# A helical minibinder against a DNA gyrase inhibitor

An exposed tyrosine on the DNA gyrase inhibitor of Pluralibacter gergoviae is touched by both helices of the 86-residue minibinder we start from. All structures and outcomes here are model predictions, and experiments might show different effects on binding.

Target: MNYQIRQESTRSIAGFHLVGPWQETVPEGFERLGKWVKEKGIAAGPWVAVYEGNPDEVPAEQLRCDTAIAVPDDFVIPQGSDGVTLRELVGGPYAVATVRIENGDFTTPWYQFFDSLLRDSACQMSMHPCFEVYLNNGDVDGYWDLEMYISLLPQ

Starting binder: SKEREERHLKRIAPMLKIIIAMIRARIETLEEEIEELASSGDGDGDDDEEEIARLMERVANLRKELRKAEELLREVEEMIRELEEQ

Computed backbone of the complex, before any changes:
């Protein structure tokens, strides 16, 4: 898998934090996000899934994710937005890979990305979460273009 | 440093375990869908056969990727074990 090393600015995101197995919580979270964005008329930034991977042996029911939309730094959560939080995705060096998903398999590309990163001895993962940015609406287009982000230690 | 490399590998290994579990869960879901379509007496013949064939191809591809992901995890775990022995 081909990837680039990019210096990213800190990003503000607004959305939902969920706890549980990612195969259950990520779809639920995006359902909530879609409903909230429509109800409040939120101006579209790209949608983002954030995976709070903890080191070593976290049970599936304790896994954490965020499902969110990128927002301006001065964004204010509208009144009546129960469960919506703001957070930042820290800026810095990232490995970034772009893939097209045509078969609904968002998982296989991540292992391929980790395999490629492992072969590059100059790149070492940081403690910051992995995330993916959705570049289009696959429900409309029939495919998803996805950017995958792995935060790196400074070189 | 060996400490940075060990921490790097120890970040990757848990993510691979989660990925493997998710691929296995997806295969199981698809196999259940195939069995339900195959056992339904009121399916629409050719459309069901086409859907079963499509689902079977997805399962075969996921099983190939699962084996590759499992091999990668074994490699990472061996690399960690070797660093811990130093």
């Amino acid at each position: 898998m081909n990837y680039q090393i990019r210096q990213e600015s800190t990003r503000s995101i607004a959305g939902f934090h969920l706890v549980g197995p990612w195969q259950e919580t990520v779809p639920e979270g995006f359902e909530r996000l879609g409903k909230w964005v429509k109800e409040k008329g939120i101006a579209a930034g790209p949608w983002v899934a954030v995976y709070e991977g903890n080191p070593d042996e976290v049970p599936a029911e304790q896994l954490r994710c965020d499902t969110a939309i990128a927002v301006p730094d001065d964004f204010v959560i509208p009144q009546g937005s129960d469960g919506v939080t703001l957070r930042e995705l820290v800026g810095g060096p990232y490995a970034v890979a772009t893939v097209r998903i045509e078969n609904g398999d968002f998982t296989t590309p991540w292992y391929q990305f980790f395999d490629s990163l492992l072969r590059d001895s100059a790149c070492q993962m940081s403690m910051h979460p992995c995330f993916e940015v959705y570049l289009n609406n696959g429900d409309v287009d029939g495919y998803w273009d996805l950017e995958m982000y792995i935060s790196l230690l400074p070189q | 440093s060996k400490e940075r490399e060990e921490r790097h590998l120890k970040r990757i290994a848990p993510m691979l375990k989660i990925i493997i579990a998710m691929i296995r869960a997806r295969i199981e879901t698809l196999e259940e869908e195939i069995e339900e379509l195959a056992s339904s007496g009121d399916g629409d013949g050719d459309d069901d056969e086409e859907e079963i064939a499509r689902l079977m191809e997805r399962v075969a591809n996921l099983r190939k990727e699962l084996r590759k992901a499992e091999e990668l995890l074994r490699e990472v775990e061996e690399m960690i074990r070797e660093l811990e022995e130093q």

Each step mutates the binder and compares it with the reference, the best design so far.

## Step 1: I18->Y + L62->Y + L72->R

In helix 1, I18 packs against target W22 and L63. In helix 2, L62 grazes target D105 and T108, and L72 rests on D115.

The variant scores far below the reference, with no reliable bound pose. Tyrosine may be too bulky beside W22, but any of the mutations could be responsible.

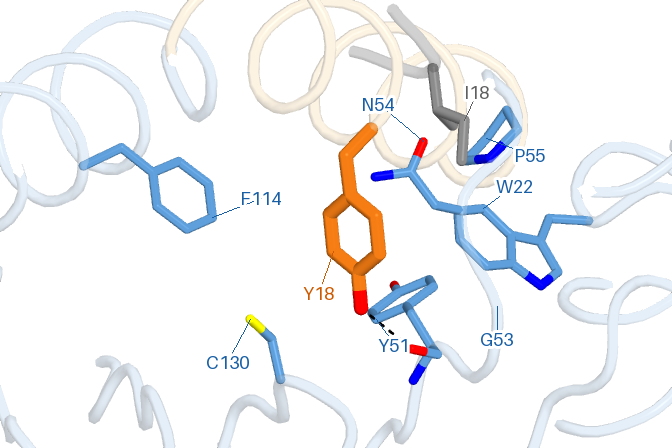
I18->Y near target W22, Y51 and F114, with the old side chain gray, the new one orange and target residues blue. In every panel, a dashed line is a polar contact in that particular model; some don't hold up in repeat predictions, and the text doesn't count them.

## Step 2: H8->S + G41->P + E65->D

H8, in helix 1, touches target L117 and Q124 and hydrogen-bonds to the M125 backbone. G41 is a loop residue without lasting target contact. E65, in helix 2, lies against target T108 and Y111 and hydrogen-bonds to Y111 and Q112.

The modelled interaction gets much weaker, and the binder's placement becomes uncertain. Shortening two hydrogen-bonding side chains is a plausible cause, though proline could also strain the loop.

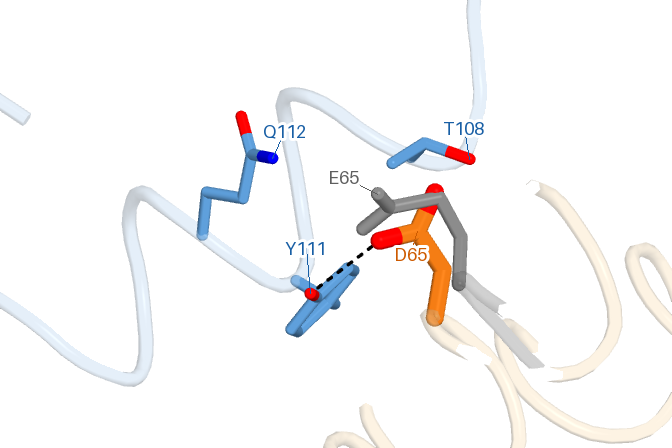
E65->D beside target T108, Y111 and Q112.

## Step 3: R58->L + A69->E + M79->I

Along helix 2, R58 hydrogen-bonds to the backbone of target N103, A69 sits against Y111, and M79 touches L118.

This combination is predicted to diminish binding sharply, leaving no dependable pose. Leucine cannot make arginine's hydrogen bond, and glutamate may crowd Y111, but the effects cannot be separated.

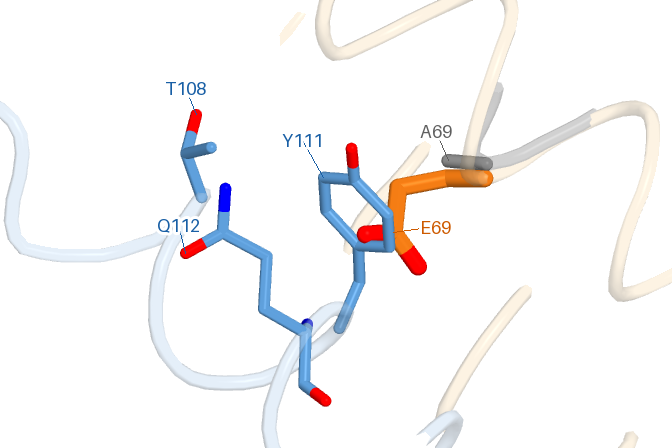
A69->E overlaid on the earlier design's pose, near target T108, Y111 and Q112.

## Step 4: M79->L

Here only M79, the helix 2 contact with target L118, changes.

The variant is expected to be a much weaker binder, and no convincing complex emerges. Branched leucine may fit less easily than flexible methionine, but one contact hardly explains so large a drop.

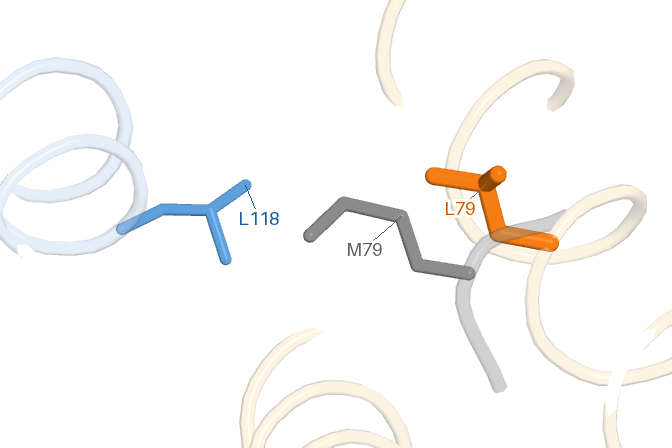
M79->L next to target L118.

## Step 5: R4->N

Near the start of helix 1, R4 packs against target L153 and hydrogen-bonds to Q124 and the P154 backbone.

The design scores below the reference. N4 only brushes target Q124, apparently too short to keep arginine's hydrogen bonds.

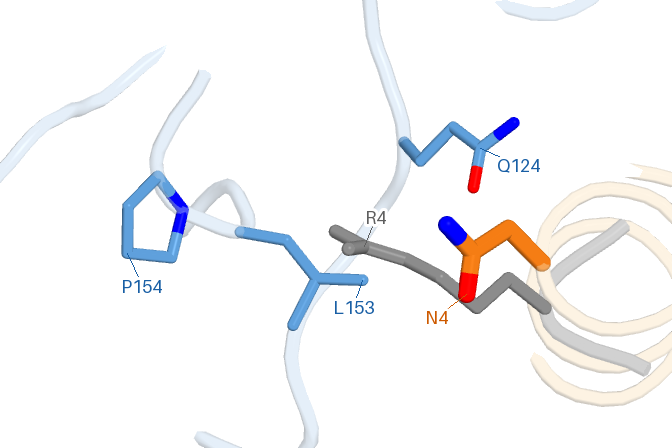
R4->N with target Q124, L153 and P154.

## Step 6: R4->V + E65->R + E75->H

R4 and E65 hydrogen-bond to target Q124 and Y111 respectively, among other contacts. E75, in helix 2, forms a salt bridge with target R119.

Together these mutations are predicted to diminish binding greatly, and the pose is unresolved. Polar contacts along both helices are at stake, so no single loss can be blamed.

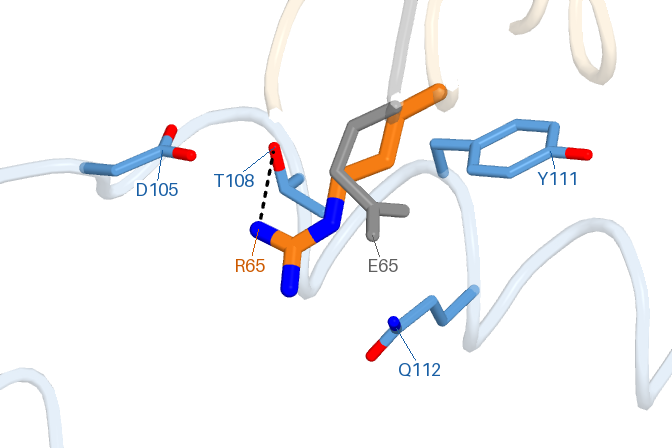
E65->R near target D105, T108, Y111 and Q112.

## Step 7: E5->R + M15->Y + R26->F

In helix 1, E5 skims target Q124, M15 packs against W22 and F114, and R26 has no stable partner.

The modelled interaction gets much stronger, and this design becomes the reference. Y15 keeps both aromatic neighbors, adds target G53, M125 and C130, and hydrogen-bonds to the G53 backbone. R5 hydrogen-bonds to the backbone of target L118, while F26 settles against G104 and D105. Binder R4 loses its bond to target P154, and binder M79 leaves target L118.

Tyrosine seems to fill a hydrophobic pocket while offering its hydroxyl to the backbone, although all three mutations may contribute.

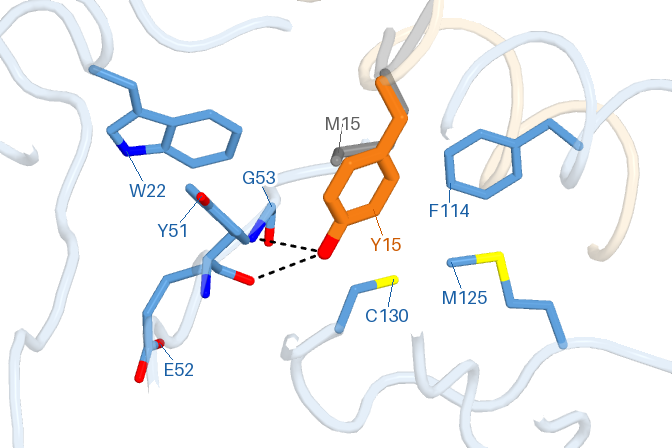
M15->Y among target W22, G53, F114, M125 and C130.

## Step 8: I23->M

I23, in helix 1, touches target T107.

The variant scores above the reference and replaces it. M23 keeps target T107 and also reaches Y111, while binder L62 gains contact with target D105. The longer, unbranched side chain probably covers more of the target helix.

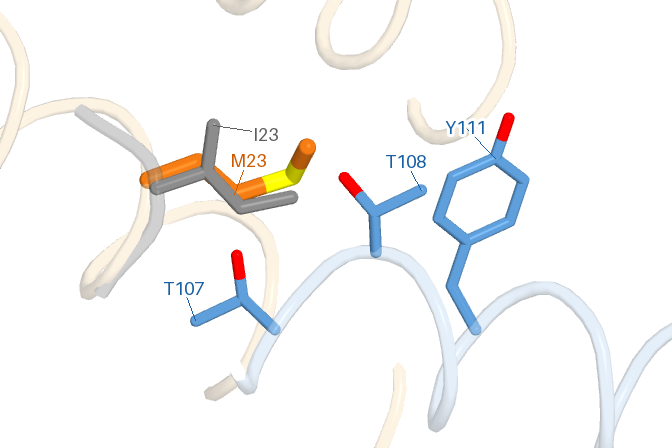
I23->M beside target T107, T108 and Y111.

## Step 9: Y15->D

Y15 nestles among target W22, F114, M125 and C130.

With aspartate, the design is expected to be a far weaker binder and has no trustworthy pose. Methionine and tyrosine both supply nonpolar bulk here, whereas aspartate would likely leave a cavity and bury a charge.

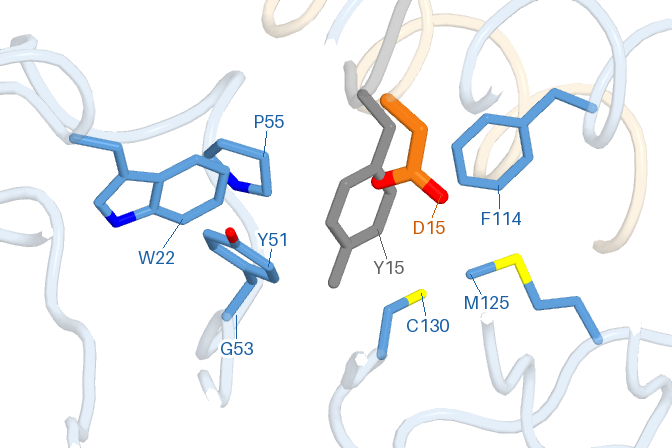
Y15->D overlaid on the earlier design's pose, amid target W22, F114, M125 and C130.

## Step 10: R4->N

This mutation returns in a reference where R4 simply rests against target Q124.

The modelled interaction is essentially unchanged, and the reference stays. N4 makes the same contact. Unlike in step 5, arginine has no hydrogen bonds to lose, which suggests that a mutation's cost depends on the surrounding design.

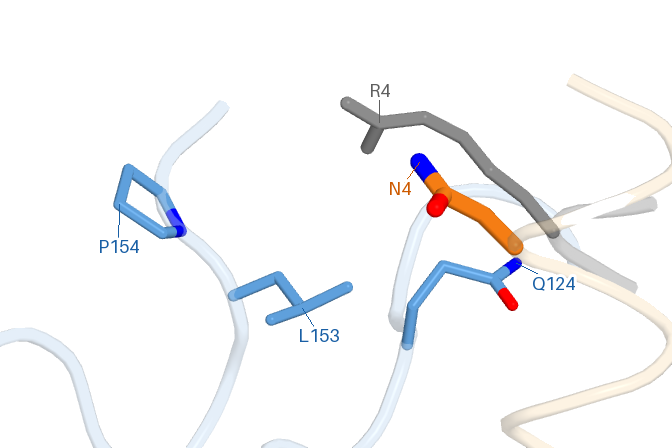
R4->N near target Q124, L153 and P154.

## Step 11: R11->L

From helix 1, R11 hydrogen-bonds to the backbones of target G53, S126, M127 and H128, and lies along M125 and M127.

The variant scores about level with the reference and is not kept. L11 gives up the hydrogen bonds but packs against target M125, S126 and M127. Nonpolar contact with this methionine-rich loop may compensate.

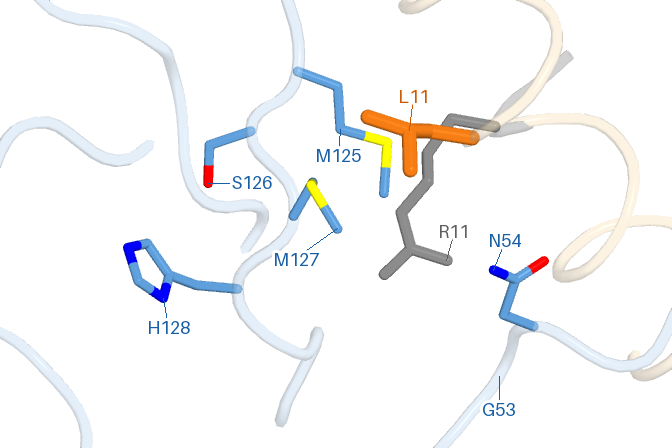
R11->L beside target G53 and the loop from M125 to H128.

## Step 12: I12->Y

I12, in helix 1, sits against target F114 and L118.

Tyrosine is predicted to diminish binding severely. Y12 adds target L117 and M125, but binder H8 loses its packing against those same residues. Binder R11 also loses its bond to target H128, though binder R4 gains one to Q124. The large ring probably displaces a neighbor that already fits.

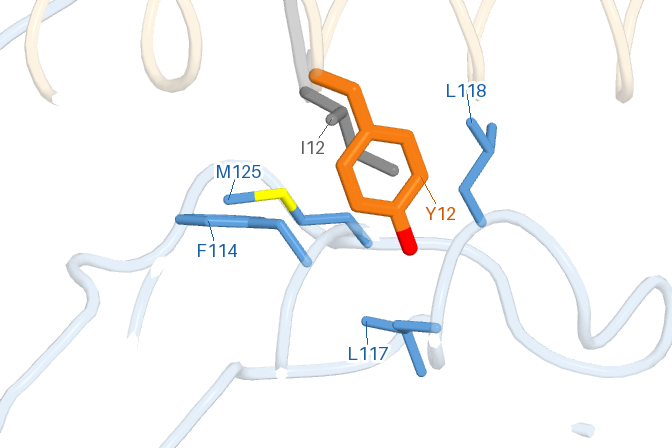
I12->Y among target F114, L117, L118 and M125.

## Step 13: E65->D

Now mutated alone, E65 lies against target T108 and Y111 and hydrogen-bonds to Y111.

The modelled interaction gets weaker. D65 bonds to target T108 instead, loses Y111, and sits close to the negatively charged D105. Binder L16 also leaves target F114. Glutamate's extra carbon seems to let it reach the tyrosine while avoiding repulsion.

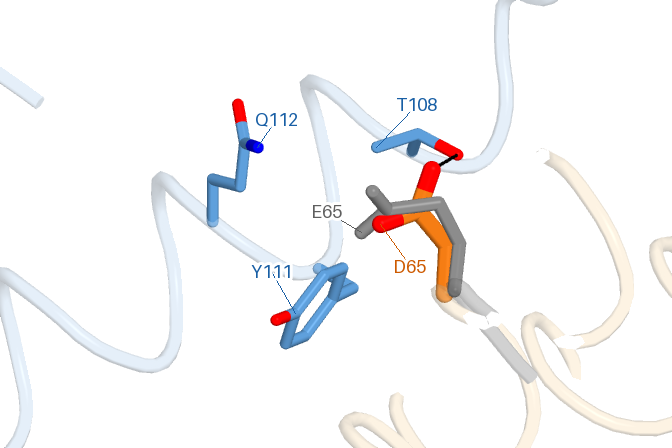
E65->D with target T108, Y111 and Q112.

## Step 14: L9->Y + M22->G + A38->E

In helix 1, L9 grazes target L118, M22 packs against W22, Q23 and T107, and A38 makes no consistent contact.

The result is expected to be a weaker binder. Y9 packs against target L118 and E38 stays clear, while G22 loses target W22 and only skims Q23 and T107. Binder L16 again leaves target F114. Glycine, which removes packing and tends to destabilize helices, is the likeliest cause but is not tested alone.

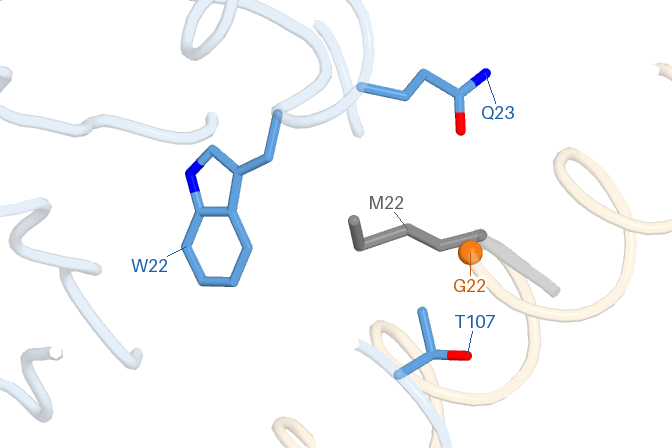
M22->G near target W22, Q23 and T107.

## Step 15: F26->W

F26 now rests on target D105.

The design scores roughly the same as the reference, which stands. W26 adds target G104, but binder L62 loses target D105, and binder R11 loses its bonds to target M127 and H128. Gains and losses may cancel.

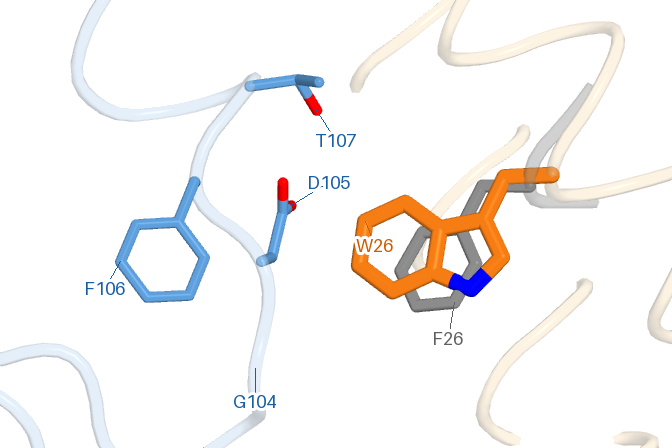
F26->W beside target G104, D105, F106 and T107.

## Step 16: P14->N

P14, within helix 1, lightly touches the target loop at N54, P55 and D56.

Asparagine is predicted to boost binding, and it is kept. N14 hydrogen-bonds to the backbone of target N54, and binder Y15 gains a bond to that of target C130. Binder R11 loses its bond to target M127, and binder L16 leaves target F114. The new bonds probably help, and removing proline may also relax the helix.

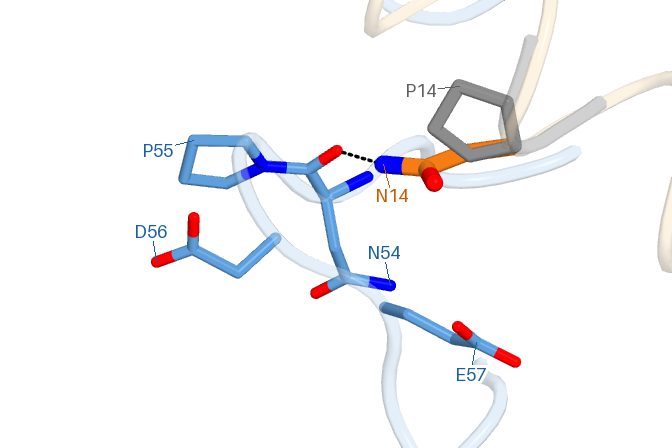
P14->N beside target N54, P55, D56 and E57.

## What this target wants

The best design carries E5->R + P14->N + M15->Y + I23->M + R26->F. It scores far above the start, with a confidently predicted interface.

Final binder: SKERRERHLKRIANYLKIIIAMMRAFIETLEEEIEELASSGDGDGDDDEEEIARLMERVANLRKELRKAEELLREVEEMIRELEEQ

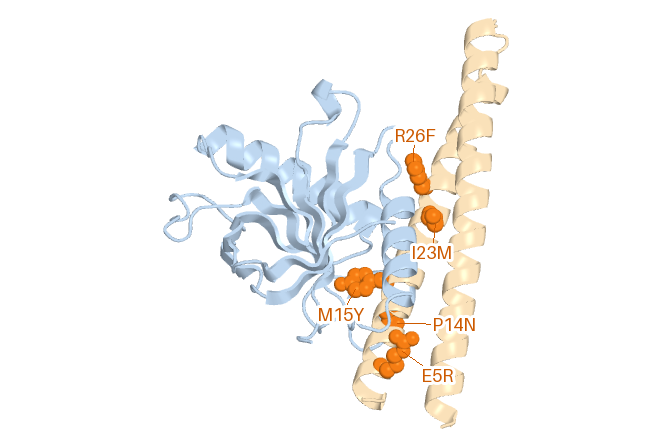
The final complex, with the target pale blue, the binder pale orange and side chains that differ from the start as orange spheres.

The predictions favor a hydrophobic face on helix 1. Binder Y15 fills the pocket between target W22, F114, M125 and C130 and hydrogen-bonds to the backbone around it. It is flanked by compact isoleucines at 12, 18 and 19 and flexible methionines at 22 and 23.

Around this core, binder N14 and H8 bond to target loop backbones, and binder E65 has the length to reach target Y111. Helix 2 also pairs E75 with target R119 and M79 with target L118. Binder positions 4, 11 and 26 are more forgiving in the later designs, accepting asparagine, leucine and tryptophan respectively.

The predictions argue against aspartate at binder positions 15 or 65 and tyrosine at 12. Leucine at 79 also fares badly in the starting design, and glycine at 22 is suspect. Added bulk appears to pay only where it leaves neighboring side chains room to pack.